Nanobody swaps against an Aspergillus Apple domain-containing protein

Target, the Apple domain-containing protein from Aspergillus: MLFTTSLLHLAAIFCSLTLATASADCLSELTYNEFASFNGAPITFKYGLLNATACGQYCERVKGCQAWSYVEGGGECDLYSSPALSTTVIHQFAHGRCSDSPVEQN

Starting nanobody, numbered sequentially along the chain: QVQLQESGGGLVQAGGSLRLSCAASGGTSSINAMGWFRQAPGKEREFVAASNFIIGITYYADSVRGRFTISRDNAKNTVYLEMNSLKPEDTAVYYCAARVGGPAGFPVPGYVDFWGQGTQVTVSS

Predicted starting complex, target first:
């Protein structure tokens, strides 16, 4: 029973991910003290997020979000559907972009 | 149409102070941020300071932090740049900038919706 449960668990990990959509990882490229500029308006934005990590996590939950910008002091988090065009060193800003999740498809 | 008018530029000795003003008129109810950029001869226009009207913060380029202060007159769409401990490197044309609609962060020229005409600041050694 335990061995079959273990095998089903391993098979479920590798097989049950066959229909998983790619999970964005929007935190691995988090950069502080830089402002990222984008071509066009954000797809959405939110105030009051505690920190840059919260902004990146918000991007992970919003469909179509590929990059984000965050400013301290009230927590404006701006989400974008395309990568940044350029960056500029500005204290109090942070940004990141999403990469494909390393979720295995079986 | 938003119009921006700068004033207060001039010549000052190194270590001195100046205060710039920028008054906005026309269509001003949608202004989300105002700020200052500067351009020295032969250089690209660079960010100096901004006041974000939506979240109520100010932020600065590293080169001016601790020396310059941006402030806002809440009764008018007017921002001020108090420049202290001025250096010859601060010599430039200073441009008022405004952003309407969308989020209020705009520390690059491409995000600016309206520009003033500029006012010259010259810091002599």
């Amino acid at each position: 029973m335990l061995f079959t449960t273990s095998l089903l668990h391993l098979a479920a990990i590798f097989c049950s991910l066959t229909l998983a959509t790619a999970s964005a990882d929007c935190l691995s490229e988090l950069t502080y003290n830089e402002f990222a500029s984008f071509n066009g308006a954000p797809i959405t934005f939110k105030y009051g997020l505690l920190n840059a990590t919260a902004c990146g996590q918000y991007c992970e939950r919003v469909k179509g979000c590929q990059a984000w910008s965050y400013v301290e002091g009230g927590g404006e988090c701006d989400l974008y559907s395309s990568p940044a065009l350029s960056t500029t060193v500005i204290h109090q800003f942070a940004h990141g972009r999403c990469s494909d999740s390393p979720v295995e498809q079986n | 149409q938003v119009q921006l008018q700068e004033s207060g530029g001039g010549l000052v000795q190194a270590g001195g102070s100046l205060r710039l003003s920028c008054a906005a008129s026309g269509g001003t109810s949608s202004i989300n941020a105002m700020g200052w950029f500067r351009q020295a001869p032969g250089k690209e226009r660079e960010f100096v300071a901004a006041s974000n009207f939506i979240i109520g913060i100010t932020y600065y380029a590293d080169s001016v932090r601790g020396r310059f202060t941006i402030s806002r007159d809440n009764a008018k769409n007017t921002v001020y740049l108090e420049m202290n401990s001025l250096k010859p490197e601060d010599t430039a044309v200073y441009y008022c900038a405004a952003r309407v609609g969308g989020p209020a962060g705009f520390p690059v020229p491409g995000y600016v919706d309206f520009w003033g005409q500029g006012t010259q600041v010259t810091v002599s050694s």

All structures and outcomes here were computed, and none was measured in an experiment.

The first candidate carried I55V/I57G/V108S, and the modelled interaction got stronger. In the binder's CDR2, Val55 kept the old isoleucine's contact with target Tyr47 and added Gly74, while Gly57 only grazed target Gly73. In CDR3, Ser108 largely gave up the valine's packing against target Phe35 and Ser37. Elsewhere, binder Thr58 and Tyr60 gained backbone hydrogen bonds to target Gln92, and binder Tyr59 reached target Val71. The smaller side chains may have let CDR2 settle closer, though no single swap could be credited. This became the best design so far.

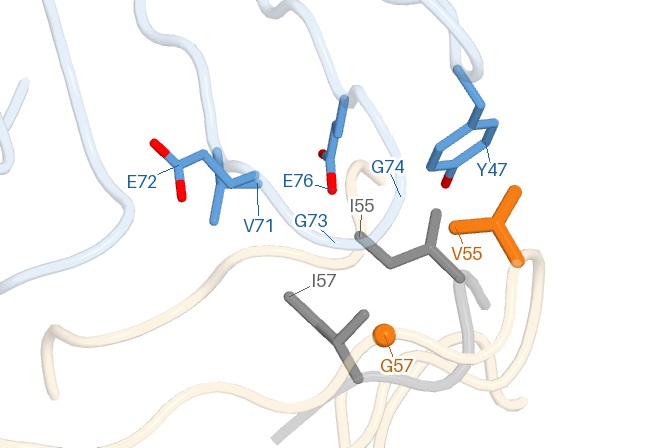
I55V and I57G near target Tyr47, Gly73 and Gly74, with old side chains in gray, new ones in orange and target residues in blue. In every panel, a dashed line is a polar contact in that particular model; only those that persist from model to model count as bonds in the text.

Next came T58G/F106M/P107L, which fell far behind in the prediction. No reliable pose emerged, so only the old contacts offered clues. Binder Phe106 had no consistent partner, but Thr58 had bonded to target Gln92 and Pro107 had rested against target Phe35 and Phe93. Leucine may have been too bulky beside those rings.

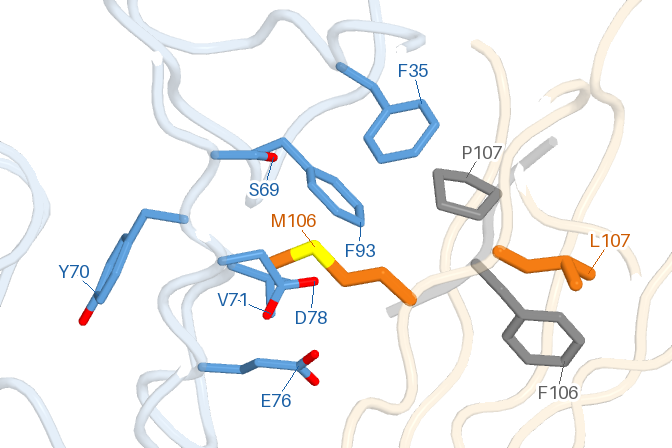
F106M and P107L with target Phe35, Val71, Glu76 and Phe93.

With G57I/T58G/P107L, the modelled interaction was much weaker and the binder could not be placed with confidence. Ile57 restored the starting residue beside target Gly73, so suspicion fell more naturally on the two swaps shared with the previous candidate.

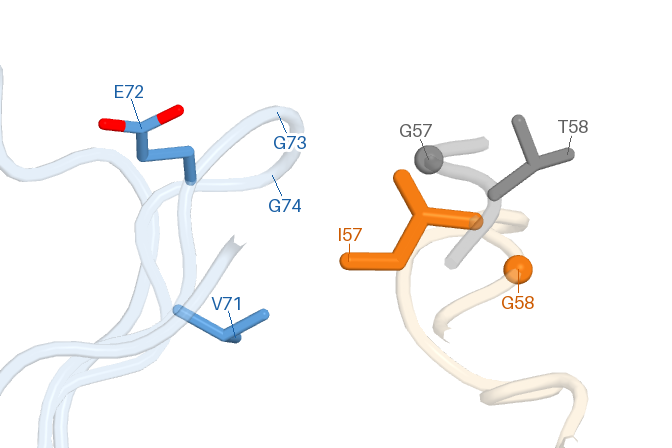
G57I and T58G beside the target stretch from Val71 to Gly74.

G57I/Y59I/P107L was also far inferior by the score, with an uncertain pose. Binder Tyr59 had lain against target Val71 and Phe93, a span that a shorter, branched isoleucine might not cover. Keeping Thr58 did not rescue a design containing Leu107.

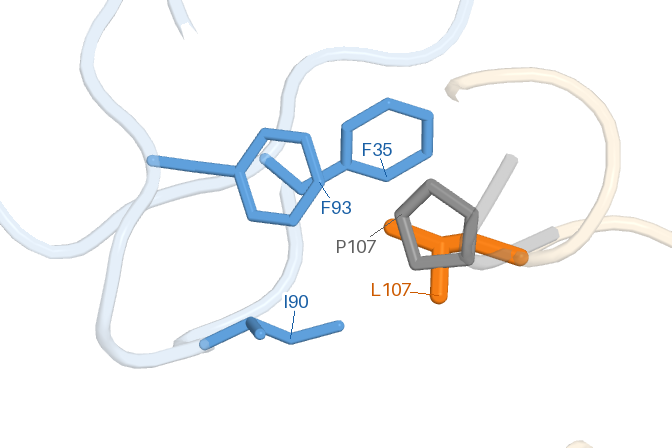
P107L next to target Phe35, Ile90 and Phe93.

The pair T58G/P107L came out behind, though less severely, and again gave no dependable pose. Glycine could in principle still make binder Thr58's backbone bond to target Gln92, but it might loosen the segment presenting that bond. Together with possible crowding by Leu107, that could account for the loss, although neither swap was tested alone.

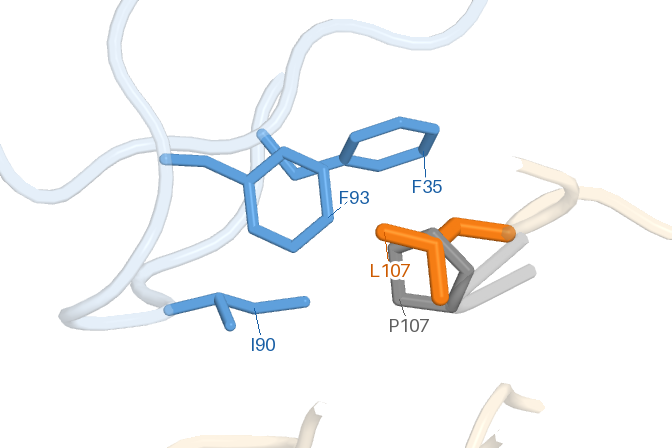
P107L, from the T58G/P107L pair, with target Phe35, Ile90 and Phe93.

P103D/Y111F made the modelled interaction far weaker. Binder Pro103 had sat against target Pro42, Phe45 and Asp78, so aspartate would bring a negative charge to a largely nonpolar patch with an acid already beside it. Phe111 lacked the hydroxyl that probably formed the tyrosine's bond to the backbone of target Phe38. Without a trustworthy pose, both explanations remained inferences.

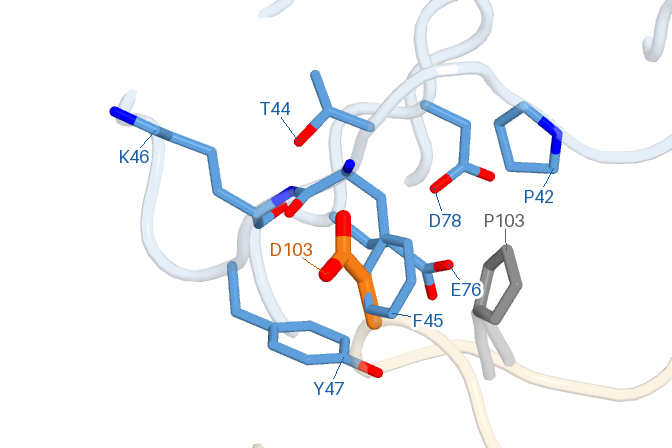
P103D laid onto the earlier design's pose, near target Pro42, Phe45 and Asp78.

The candidate with Y59H/G102L/S108K ended up well behind in the prediction and had no settled placement. Histidine offered a smaller, more polar ring to target Val71 and Phe93. Binder Gly102 had just brushed target Phe45 and Tyr47, and Ser108 had done the same at target Phe35 and Ser37. Those light contacts did not necessarily mean there was room for leucine or lysine.

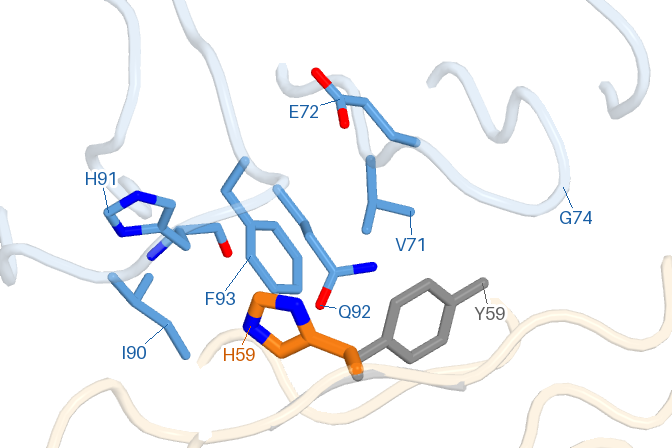
Y59H laid onto the earlier design's pose, among target Val71, Ile90, Gln92 and Phe93.

For V55S/R99G/S108N, the modelled interaction weakened sharply and the pose was unresolved. Serine removed the nonpolar surface that binder Val55 had presented to target Tyr47 and Gly74. Asn108 put a larger polar group near target Ser37. Binder Arg99 had no lasting target contact, so any cost of glycine there may have come through the shape of CDR3.

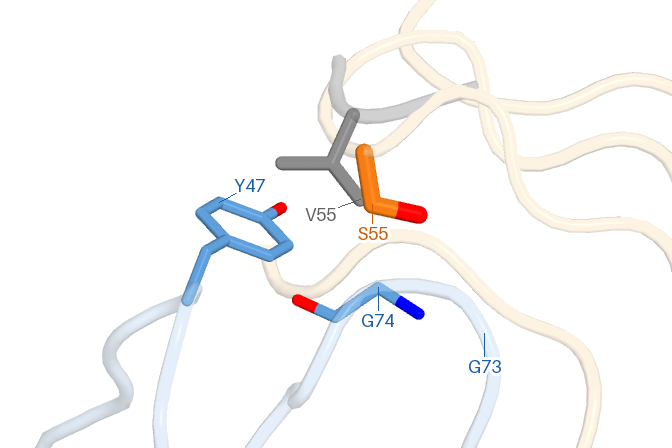
V55S laid onto the earlier design's pose, beside target Tyr47, Gly73 and Gly74.

V55E/Y59F proved much inferior by the score, with no convincing complex. Phe59 kept an aromatic ring for target Val71 and Phe93 and lost only a hydroxyl. Glu55 was the more drastic change, placing a charge where valine had lain against target Tyr47. That made it the likelier problem, though Phe59 could not be cleared.

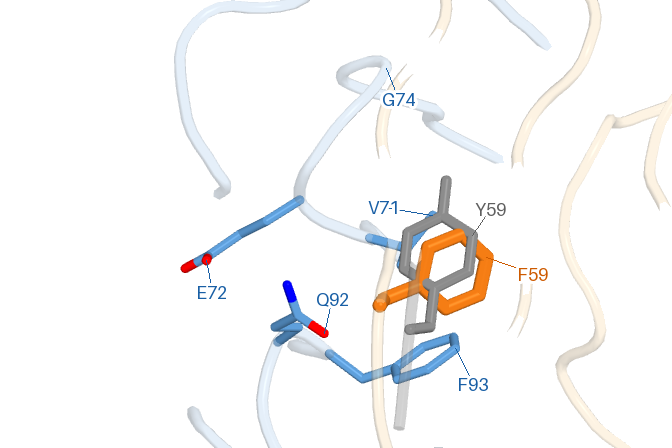
Y59F with target Val71, Gln92 and Phe93.

Combining V55G/T58A/V100E left the design far behind in the prediction, again without a firm pose. Gly55 had no side chain to offer target Tyr47, consistent with a need for nonpolar bulk there. Ala58 trimmed the residue that had bonded to target Gln92. Binder Val100 had no regular partner, so the contacts said little about Glu100.

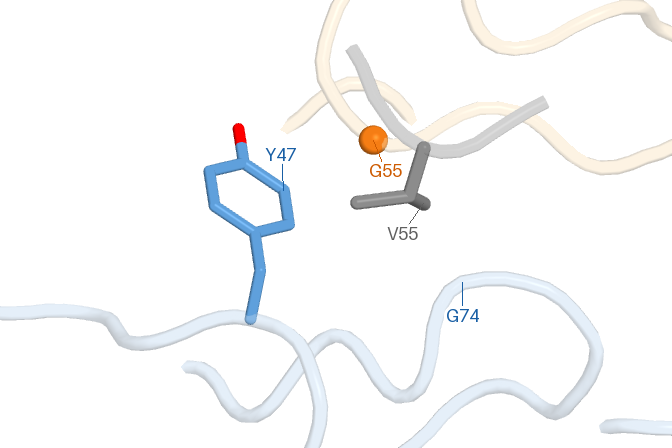
V55G next to target Tyr47 and Gly74.

Y59W/Y111T gave a weaker modelled interaction and an unreliable placement. Tryptophan may have fitted poorly where binder Tyr59 met target Val71 and Phe93. Threonine kept a hydroxyl at binder position 111, but was probably too short to reach the backbone of target Phe38 or to cover Phe35 as the ring had.

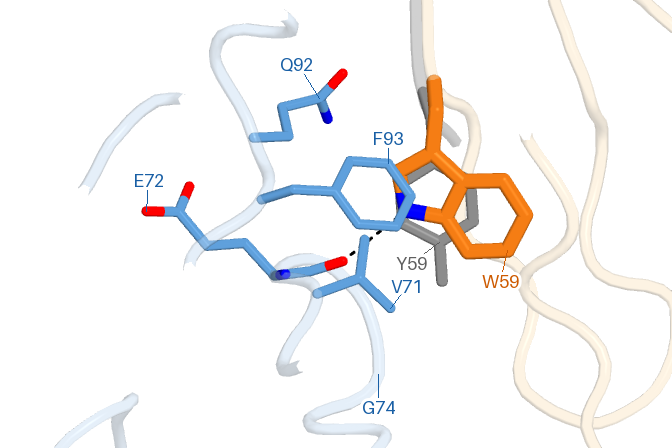
Y59W with target Val71, Gln92 and Phe93.

G57P/G105S/P107G came out far ahead in the prediction. Binder Pro57 packed against target Gly73, which glycine had only skimmed. Ser105 kept the backbone bond to target Glu76, added a side-chain bond to it and packed against target Phe93. A small hydroxyl donor suits a carboxylate in close quarters. Gly107 gave up the proline's aromatic packing and only lightly touched target Phe35, Thr88 and Ile90, perhaps freeing the loop to adjust.

Other contacts shifted too. Binder Ser108 gained a hydrogen bond to target Ser37, Tyr59 traded target Val71 for Ile90, and Asp62 came against target Val89. The bonds from binder Tyr60 to target Gln92 and from binder Asp62 to the target His91 backbone were lost. All three swaps were carried forward as the best design so far.

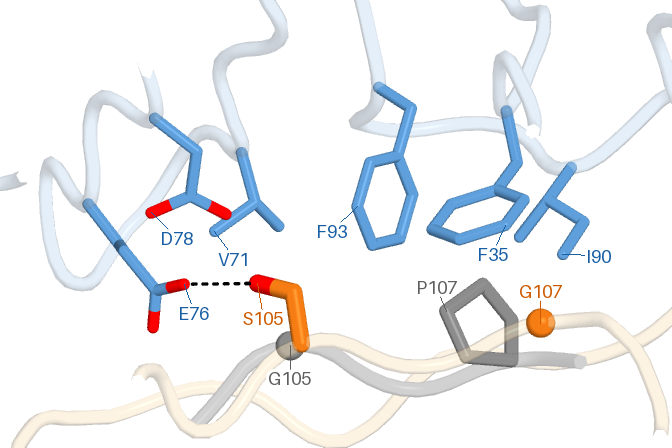
G105S and P107G with target Phe35, Glu76, Ile90 and Phe93.

On that background, N52P/P57L/A104P made the modelled interaction much weaker, and no clear pose was found. Binder Asn52 had been at the edge of target Glu76, and Ala104 had bonded to it through the backbone. Proline has no backbone NH and restricts the chain, so either new proline could have disturbed this region. Leu57 also changed the shape facing target Gly73.

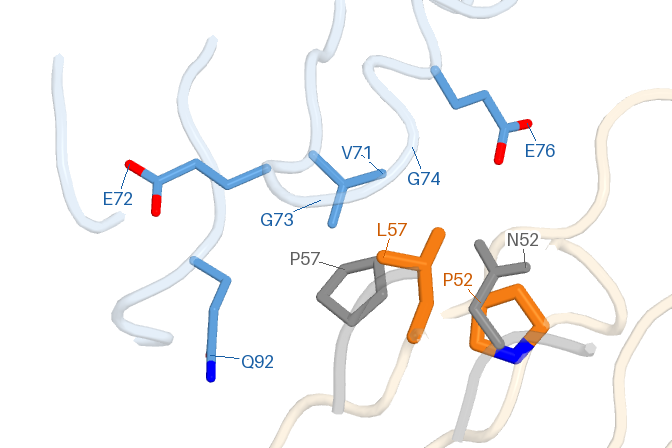
P57L and N52P near target Val71, Gly73, Glu76 and Gln92.

P57I/F106M was superior by the score. Binder Ile57 kept the contact with target Gly73 and extended to Val71, a good nonpolar match. Met106 only grazed target Phe35, as phenylalanine had, so the contacts pointed to position 57 without isolating it. Both residues had appeared earlier in losing candidates containing Leu107, a reminder that a poor combination does not condemn each member. This pair was kept in the best design so far.

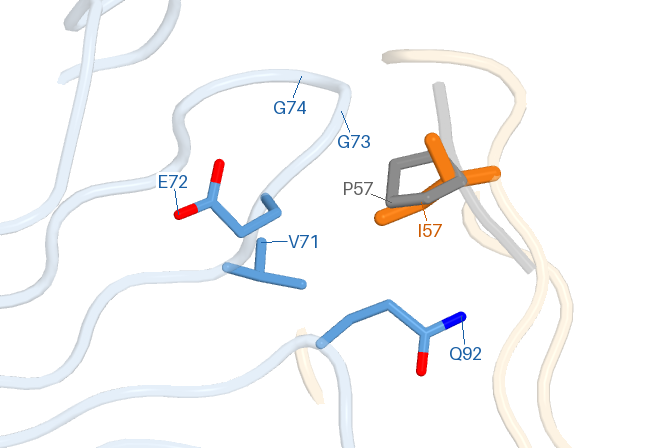
P57I beside target Val71, Gly73 and Gly74.

V55I/S105G/G107P, which restored three starting residues, dropped far behind in the prediction. Binder Ile55 met target Tyr47 and Gly74 just as valine had. Gly105 kept its backbone bond to target Glu76 but lost the side-chain bond and the Phe93 contact, while Pro107 regained its packing on target Phe35 and Phe93. Binder Asn52 picked up a bond to Glu76, yet Ser108 lost its bond to target Ser37, and Tyr111 lost both its Ser37 contact and its bond to the target Phe38 backbone. This suggested that Ser105 and Gly107 together helped seat the rest of CDR3.

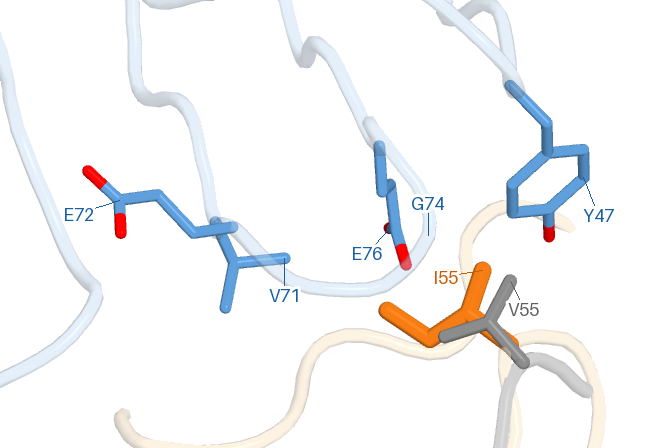
V55I with target Tyr47, Gly74 and Glu76.

With P103I/A104K, the modelled interaction became far weaker and the pose was doubtful. Binder Pro103 had fitted against target Pro42 and Phe45, and Ala104 had made backbone bonds to target Tyr47 and Glu76. Isoleucine kept the nonpolar character but not the ring's constraint. Lysine might seem suited to the nearby target acids, but its length may have disrupted the close backbone approach.

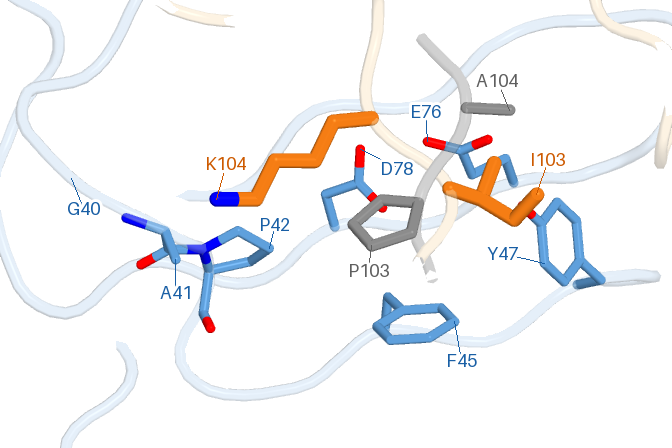
P103I and A104K laid onto the earlier design's pose, near target Pro42, Phe45, Tyr47, Glu76 and Asp78.

The best design overall was the one produced by P57I/F106M. It differed from the start by I55V/G105S/F106M/P107G/V108S, with position 57 back at isoleucine. It came out far ahead of the start in the prediction, with a confidently modelled interface.

Final nanobody: QVQLQESGGGLVQAGGSLRLSCAASGGTSSINAMGWFRQAPGKEREFVAASNFIVGITYYADSVRGRFTISRDNAKNTVYLEMNSLKPEDTAVYYCAARVGGPASMGSPGYVDFWGQGTQVTVSS

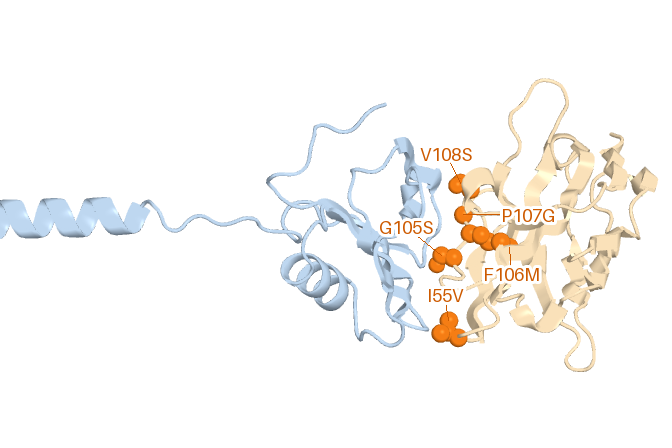
The whole final complex, with the target in pale blue, the binder in pale orange and side chains that differ from the start as orange spheres.

The predictions favored nonpolar CDR2 side chains: binder Ile54 and Val55 against target Tyr47, Ile57 against target Val71 and Gly73, and Tyr59 against target Ile90 and Phe93. Binder Thr58 supplied a backbone bond to target Gln92, while framework Phe47, Asp62 and Arg65 covered target Val89 through His91.

In CDR3, they favored compact residues. Binder Pro103 fitted target Pro42 and Phe45, Ala104 and Ser105 bonded to target Glu76, Gly107 left room near target Phe35, and Ser108 bonded to target Ser37. Binder Tyr111 provided a longer aromatic reach, packing on target Phe35 and Ser37 and bonding to target Tyr80 and the Phe38 backbone.

The predictions disfavored designs with glycine or a polar residue at binder position 55, larger residues at 104, 107 or 108, or replacements for Thr58, Tyr59, Pro103 or Tyr111. Every candidate combined swaps, so these cautions applied most firmly to the combinations tried.